Side-chain replacements in a nanobody against HypA

The target was the hydrogenase maturation factor HypA from a Thermoplasmatota archaeon.

Target sequence: MEAYRKETMHEYSVMRQLVSALLDELEEKGVNKAKEVRIEVGELSFLGNEQLKFAFRTLSKDTILEGAELKVINVESKVRCEECGYEGSVNYSDDPAFHYNVPVISCPECGSNPDIIKGKETKIVGVTAVEEDDET

Starting nanobody, numbered sequentially along the chain: QVQLQESGGGLVQAGGSLRLSCAGSGRTGPIRKMAWFRQAPGKEREFVSSIYIKDGILVYRDSVKGRFTIARDNAANAVYLQMNSLKPEDTAVYYCAAQLEGETDYYWGQGTQVTVSS

Predicted complex (target, then binder):
Amino acid sequence: MEAYRKETMHEYSVMRQLVSALLDELEEKGVNKAKEVRIEVGELSFLGNEQLKFAFRTLSKDTILEGAELKVINVESKVRCEECGYEGSVNYSDDPAFHYNVPVISCPECGSNPDIIKGKETKIVGVTAVEEDDET
Amino acid sequence: QVQLQESGGGLVQAGGSLRLSCAGSGRTGPIRKMAWFRQAPGKEREFVSSIYIKDGILVYRDSVKGRFTIARDNAANAVYLQMNSLKPEDTAVYYCAAQLEGETDYYWGQGTQVTVSS
């Protein structure tokens, strides 16, 4: 499989799992129409926002999610370095090369491998839905 | 059991805003859903908005979407209903309701009056 196809399938696979779980949950609750879905995406997941939005539009077709807006909330990283005691964020810019070469996460103070406290998660954090008004 | 207390109702001019609060106490299990209902004189109680606690799903009656916002304060164990751009048609007694995990019935508050004058 080509590297581009592999990368595109990653965002699609992540979004497929999120959409599937969301549709099951909305069906259980009897929700008929979603207007907005909000997800958190960790900075250290290196998922592309536009690729996620495209996957969402594709996967939402012919479902109660069709036409809903996907809001992506980027979650700041937090690491803890046992070697030097650094605790804080790490910032990896929007370098397109990270689609192909996910960087090794290292402590910004000393260069050691830190513990990642947050910034790798991808999850649904909210949905705004509507119910039809009563008939007259 | 679960006891719910609403506050924040009152008299307001059309186009105005009110913020309702619902505080819960005495719960015996995890809450699945918190909701607001309203009942105008001579009408049946109708759904306004709800929030599913675990997954953050917000549901609105279509006629209030964009004007009303439901929110939860996890630290305060409270649910709020921010009501903007109020209309005389919004005049009702507003009830807070809670549904526990595994239960189908609601626990109901006493209600708080909202009156919107033209």
């Amino acid at each position: 499989m080509e590297a581009y196809r592999k990368e595109t399938m990653h965002e699609y696979s992540v979004m497929r799992q999120l959409v599937s779980a969301l549709l099951d949950e909305l069906e259980e609750k009897g929700v008929n129409k979603a207007k907005e879905v909000r997800i958190e995406v960790g900075e250290l997941s290196f998922l592309g926002n536009e690729q996620l939005k495209f996957a969402f539009r594709t996967l939402s077709k012919d479902t109660i999610l069709e036409g809903a807006e996907l809001k992506v909330i980027n979650v700041e990283s937090k690491v803890r370095c046992e070697e030097c005691g650094y605790e804080g964020s790490v910032n990896y810019s929007d370098d397109p090369a990270f689609h192909y070469n996910v960087p090794v996460i290292s402590c910004p103070e000393c260069g050691s491998n830190p513990d990642i406290i947050k910034g790798k998660e991808t999850k649904i954090v909210g949905v705004t839905a509507v119910e039809e008004d009563d008939e007259t | 059991q679960v006891q719910l207390q609403e506050s924040g109702g009152g008299l307001v001019q059309a186009g105005g805003s009110l913020r309702l609060s619902c505080a819960g106490s005495g719960r015996t299990g995890p809450i699945r859903k918190m909701a607001w209902f309203r009942q105008a004189p001579g009408k049946e109680r109708e759904f306004v908005s709800s929030i599913y606690i675990k997954d953050g799903i917000l549901v609105y009656r279509d006629s209030v979407k964009g004007r009303f916002t439901i929110a939860r304060d996890n630290a305060a164990n409270a649910v709020y209903l921010q009501m903007n751009s109020l209309k005389p048609e919004d005049t009702a007694v507003y009830y807070c309701a809670a549904q526990l995990e595994g239960e189908t019935d609601y626990y109901w508050g006493q209600g708080t009056q909202v009156t919107v004058s033209s």

All structures and outcomes were computed, with each effect judged from a predicted interface and nothing measured in a laboratory.

1. The replacement V59N, in the binder's CDR2, scored far below the starting design. Valine had rested against A129 and E131 on a target strand, and with asparagine the binder could not be placed reliably. The two side chains are similar in size, so the cost may have come from losing valine's nonpolar surface or its preference for a strand conformation.

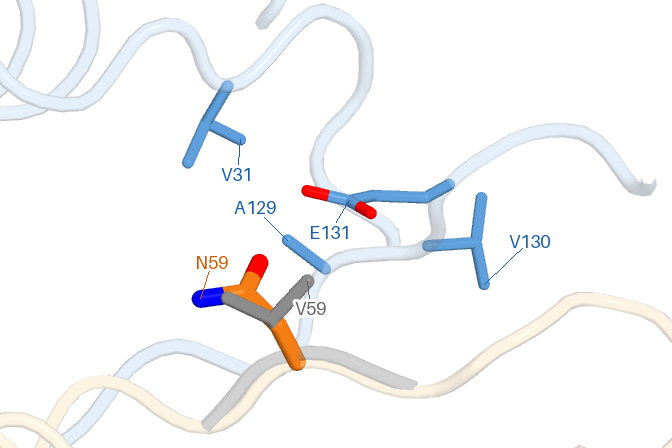
V59N overlaid on the earlier pose, with the old side chain gray, the new one orange and target V31, A129, V130 and E131 blue. Each close-up shows one of several predicted models, with close polar atoms joined by dashes; the description keeps to bonds found in a majority of the models.

2. Y52V and I57T, both in CDR2, were together predicted to be very harmful. Binder Y52 had lain against K29 of a target helix, while I57 touched target L26, K29 and V127, bridging helix and strand. No dependable pose remained. Both replacements removed nonpolar surface, but their effects could not be separated.

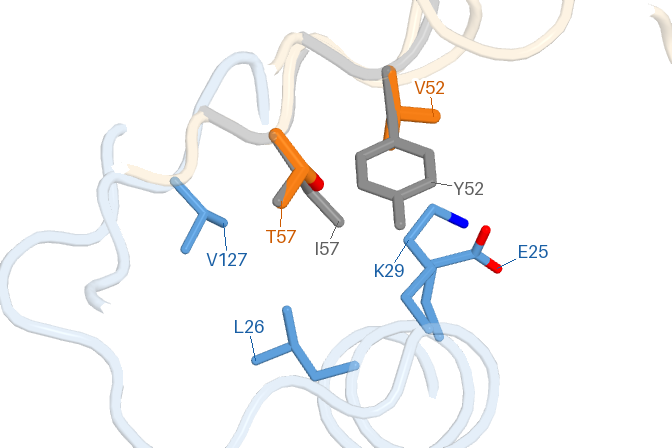
I57T and Y52V superimposed on the earlier pose, beside target E25, L26, K29 and V127.

3. A design combining Y52K, G56I and V59L in CDR2 scored far below the start. Binder G56 had only grazed target R38 and V125 to V127, and the new contacts were uncertain. A positive charge near target K29, added bulk at 56 or altered branching at 59 could each have been responsible.

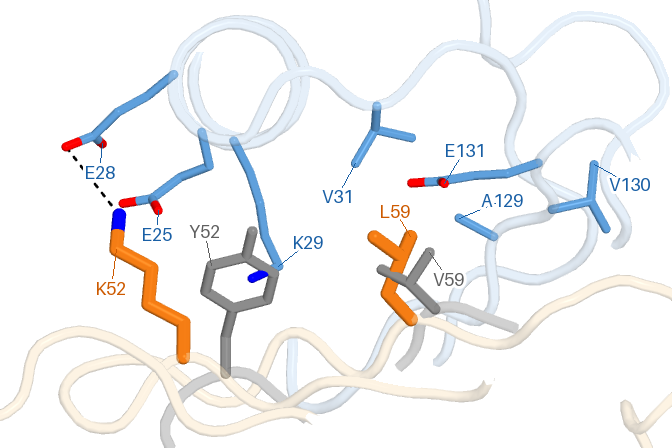
V59L and Y52K with target K29, V31, A129 and E131.

4. G56Y, L58F and V59Y put aromatic rings along CDR2 and were predicted to be strongly harmful. The backbone of binder L58 had hydrogen-bonded to those of target V127 and A129, as neighboring strands do in a sheet. The rings may have crowded this pairing, although the complex was too uncertain to show it.

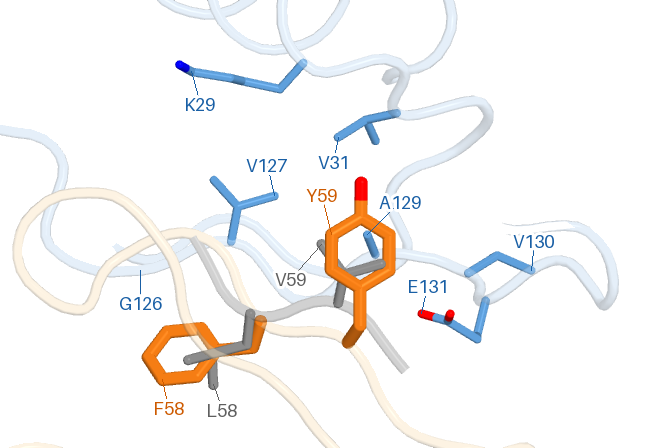
L58F and V59Y near target V127, A129, V130 and E131.

5. V59I alone scored below the start, by a smaller margin than V59N. Isoleucine keeps valine's branching and nonpolar character while adding a carbon, yet it too left the binder's placement unresolved. The site beside target A129 and E131 thus appeared sensitive to size as well as polarity.

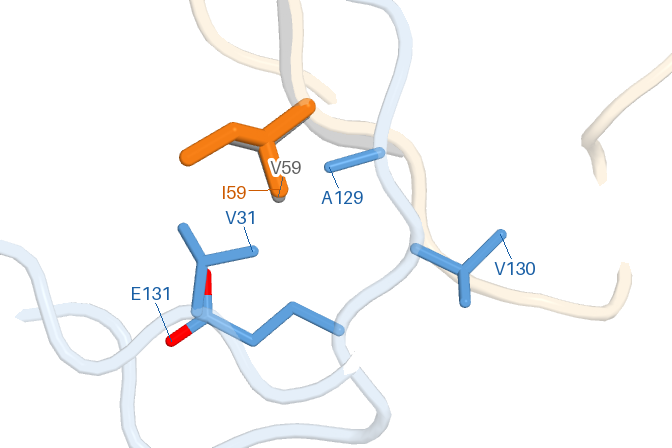
V59I beside target V31, A129, V130 and E131.

6. The CDR1 pair G29F and R32Y scored above the start and became the running best. Binder R32 had held a positive charge near target K29, whereas tyrosine hydrogen-bonded to that lysine. Relief of repulsion was a plausible explanation. Binder position 29 made no lasting target contact as either glycine or phenylalanine, but an indirect contribution could not be excluded.

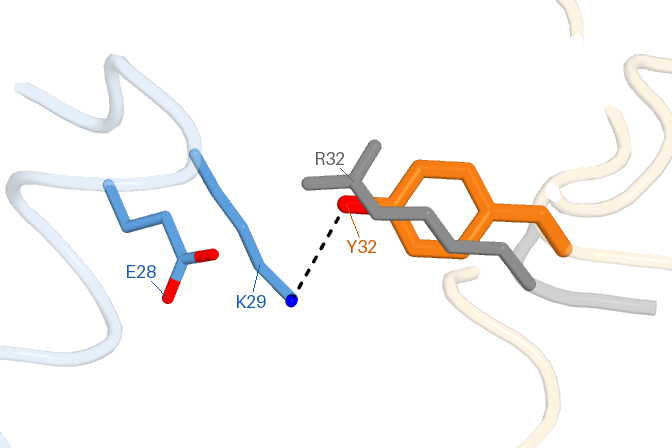
R32Y with target E28 and K29.

7. With Y52R, I57L and L58F in CDR2, the design scored far below the running best. No trustworthy arrangement of the chains emerged. Arginine may have brought repulsion back to target K29, and leucine may have fitted between target L26 and V127 less well than isoleucine, but neither was tested alone.

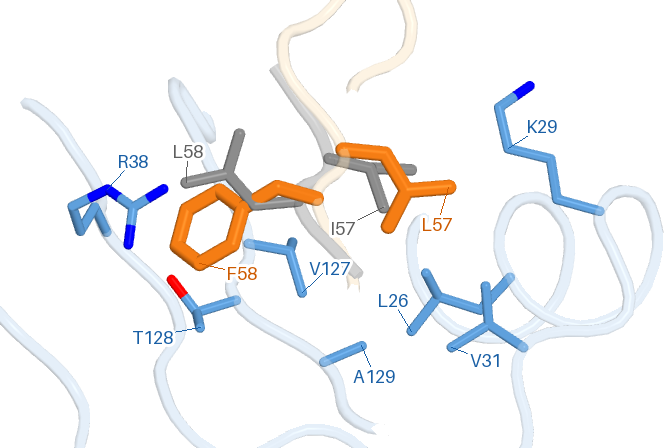
I57L and L58F overlaid on the earlier pose, among target L26, K29, R38, V127 and T128.

8. D55E, in CDR2, was predicted to be helpful and was carried forward. Aspartate had formed a salt bridge with target K29 while lying near the like-charged target E25. Glutamate kept both relationships and also nestled against both residues. Its extra methylene probably improved contact with the helix without sacrificing the charge pair.

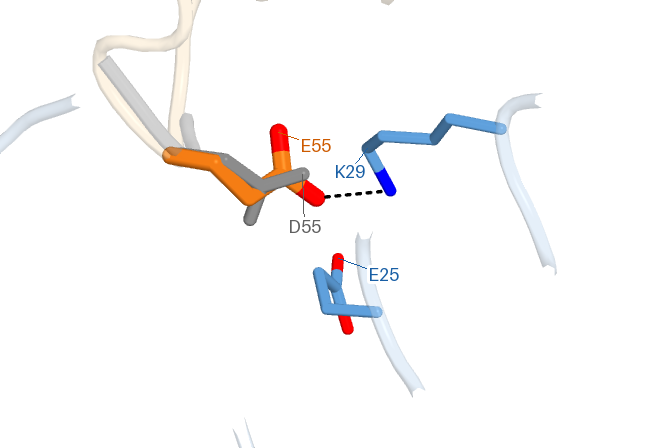
D55E beside target E25 and K29.

9. The single CDR2 replacement Y52S scored far below the new running best. Tyrosine had leaned on target K29 and, by this stage, also hydrogen-bonded to its backbone. With serine, the binder had no well-defined position. A hydroxyl on a short side chain was apparently no substitute for the ring's reach and surface.

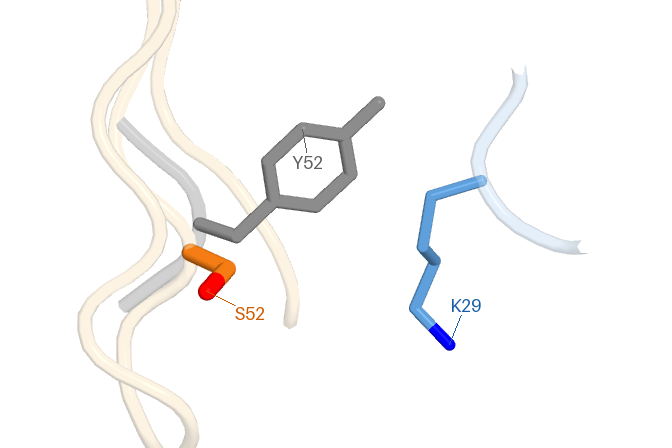
Y52S next to target K29.

10. Y32T in CDR1 and I57T in CDR2 were jointly predicted to be very harmful. Binder Y32 had supplied a hydrogen bond to target K29, and I57 a nonpolar link between helix and strand. Threonine may have been too short for the first role or too polar for the second, but its contacts could not be established.

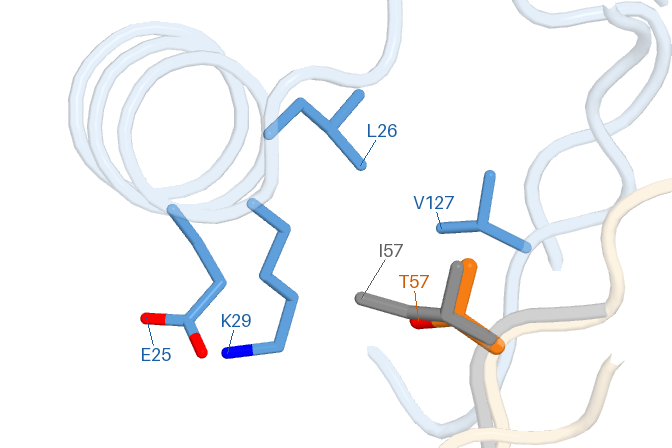
I57T superimposed on the earlier pose, with target E25, L26, K29 and V127.

11. Y52A, I57V and L58V shortened CDR2 side chains, and the design scored far below the running best. Its docking was unreliable. Loss of the ring against target K29 would agree with the Y52S result, although reduced contact with target L26 and V127 could also have mattered.

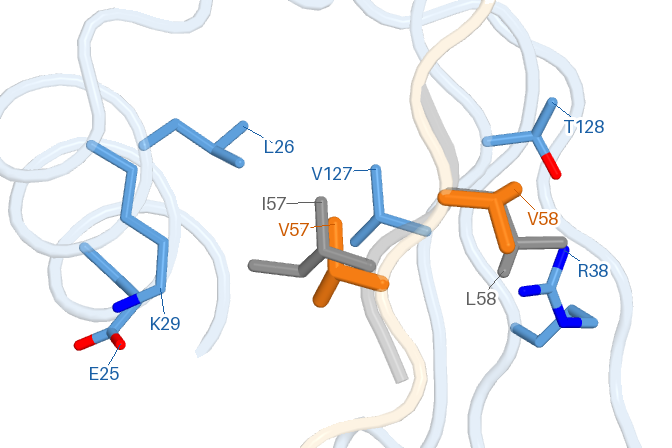
I57V and L58V laid over the earlier pose, near target L26, K29, R38, V127 and T128.

12. The CDR2 combination Y52D, G56L and L58M was predicted to be strongly harmful. Binder positions 56 and 58 kept their backbone bonds to the target strand, and L56 added contact with target I124, V125 and G126. However, binder D52 sat near the negative target E25, tyrosine's contacts with target K29 were gone, and binder E55 lost its salt bridge and packing there. Extra contact along the strand seemingly could not offset these losses at the helix.

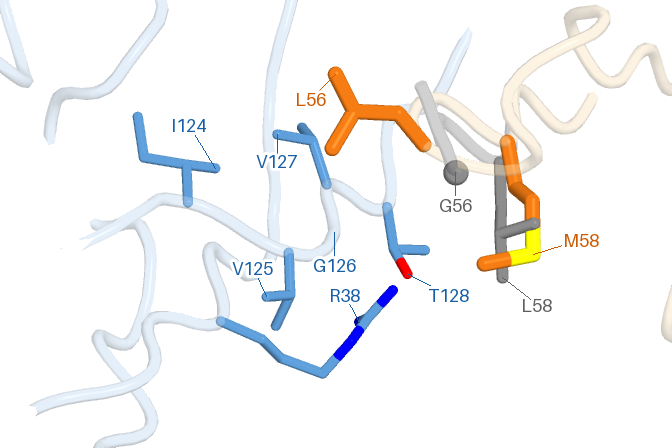
G56L and L58M with target R38 and I124 through T128.

13. On its own, I57H in CDR2 scored far below the running best. Isoleucine had occupied the space bounded by target L26, K29 and V127, and histidine gave no credible pose. A flat, polar ring probably suited this largely aliphatic patch poorly.

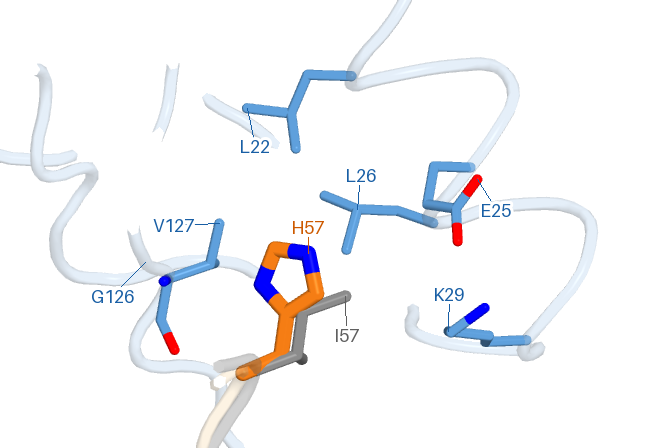
I57H overlaid on the earlier pose, among target L22, E25, L26, K29 and V127.

14. Y52F, G56R and L58D, all in CDR2, scored above the running best and were carried forward together. Binder F52 stayed against target K29 without tyrosine's hydrogen bond, and R56 added a hydrogen bond to the backbone of target V125. Binder D58 formed a salt bridge with target R38 and both touched and hydrogen-bonded to target T128. The backbone pairing survived, so the gain plausibly came from polar contacts added to it, though no single replacement could be credited.

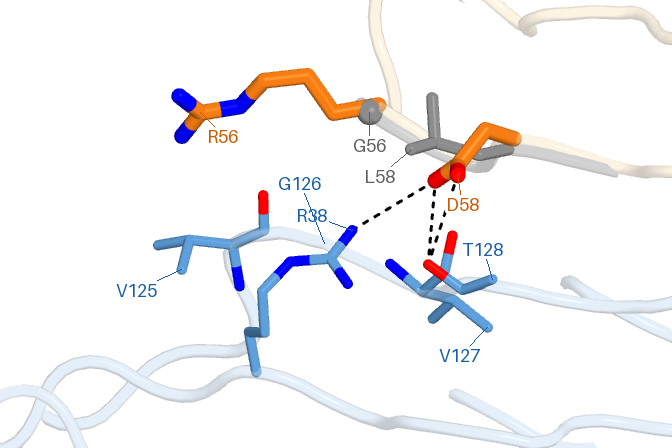
L58D and G56R beside target R38, V125, V127 and T128.

15. E55W, R56K and D58S, again in CDR2, were predicted to be very harmful. Tryptophan touched target E25 and K29 and hydrogen-bonded to E25, but the salt bridges to target K29 and R38 disappeared, as did the hydrogen bonds to target V125 and T128. The binder shifted, parting its V59 from target E131 and its K65 from target T128. Backbone bonds at 56 and 58 persisted, suggesting that strand pairing alone was insufficient.

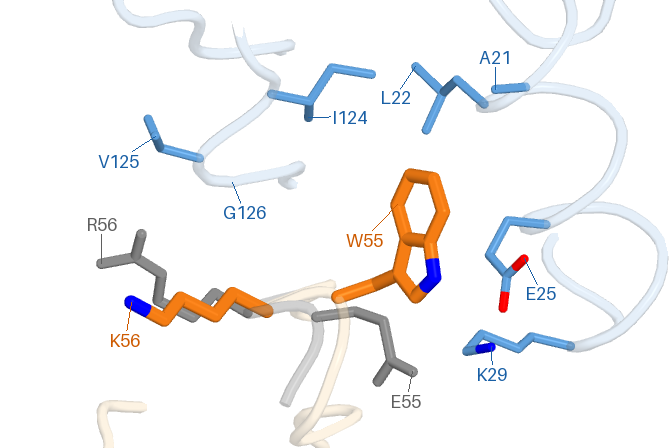
E55W and R56K with target E25, K29, V125 and G126.

16. Y32S in CDR1 with F52W in CDR2 was predicted to be harmless, scoring about level with the running best, and was not kept. Binder Y32 had been resting against target K29. Serine gave up that contact, while W52 lay against the lysine as phenylalanine had. Either the ring at 32 was dispensable or the larger ring at 52 compensated.

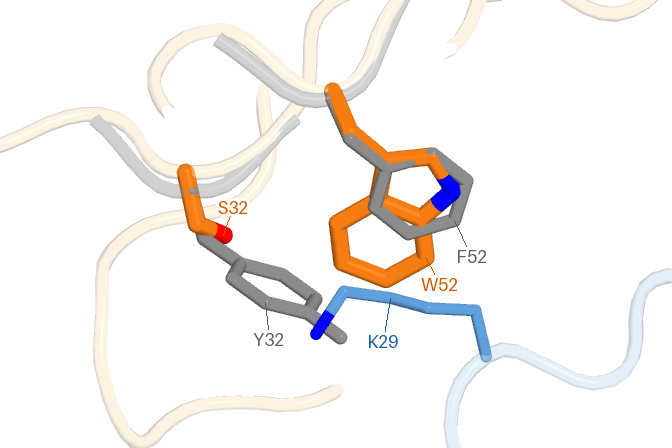
F52W and Y32S around target K29.

17. A design carrying R56G, I57T and D58G in CDR2 scored far below the running best. It removed the side chains that had engaged target V125, R38 and T128 and made position 57 more polar, leaving the complex poorly defined. The glycines may also have loosened the binder strand.

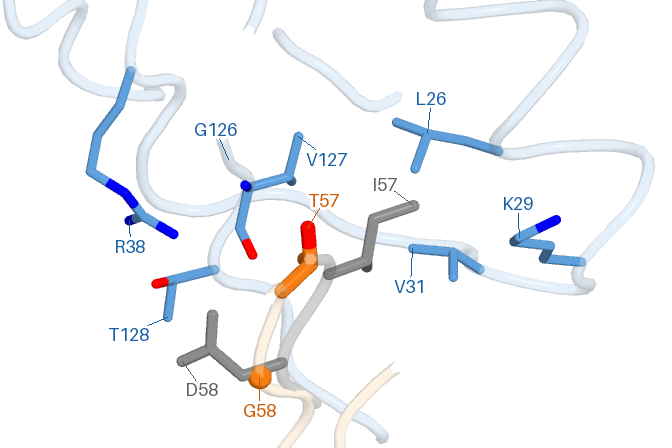
D58G and I57T superimposed on the earlier pose, near target L26, K29, R38, V127 and T128.

Design 14 was the best overall. It carried G29F, R32Y, Y52F, D55E, G56R and L58D, scored far above the start and had a confidently predicted interface.

Final sequence: QVQLQESGGGLVQAGGSLRLSCAGSGRTFPIYKMAWFRQAPGKEREFVSSIFIKERIDVYRDSVKGRFTIARDNAANAVYLQMNSLKPEDTAVYYCAAQLEGETDYYWGQGTQVTVSS

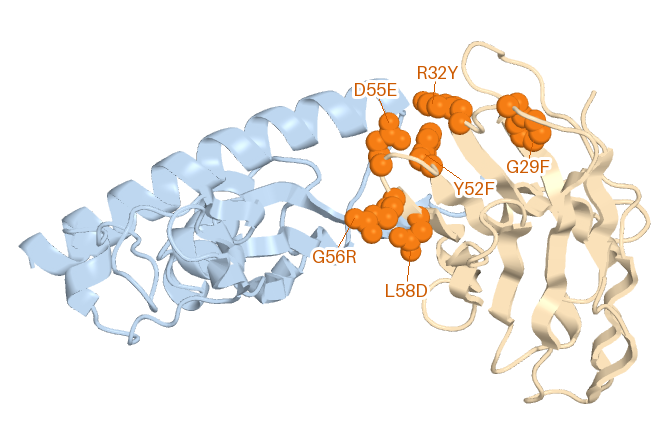
The whole final complex, with the target pale blue, the binder pale orange and side chains that differ from the start as orange spheres.

The predictions favored a binder that paired its backbone with the target strand at V127, A129 and E131, through binder positions 56, 58, 60 and 62. Unchanged framework residues extended this surface, including binder R61 in a salt bridge with target D133. Within the paired segment, compact, branched nonpolar side chains were preferred: isoleucine at 57 and valine at 59. Arginine at 56 and aspartate at 58, introduced together, supplied polar partners for the target's V125 backbone, R38 and T128.

At the helix, the predictions favored surrounding target K29 with an aromatic ring at binder 52 and glutamate at 55, while 32 accepted uncharged residues as different as tyrosine and, alongside W52, serine. They argued against small or charged residues at 52, polar residues at 57, greater polarity or bulk at 59, and giving up the salt bridges to target K29 and R38.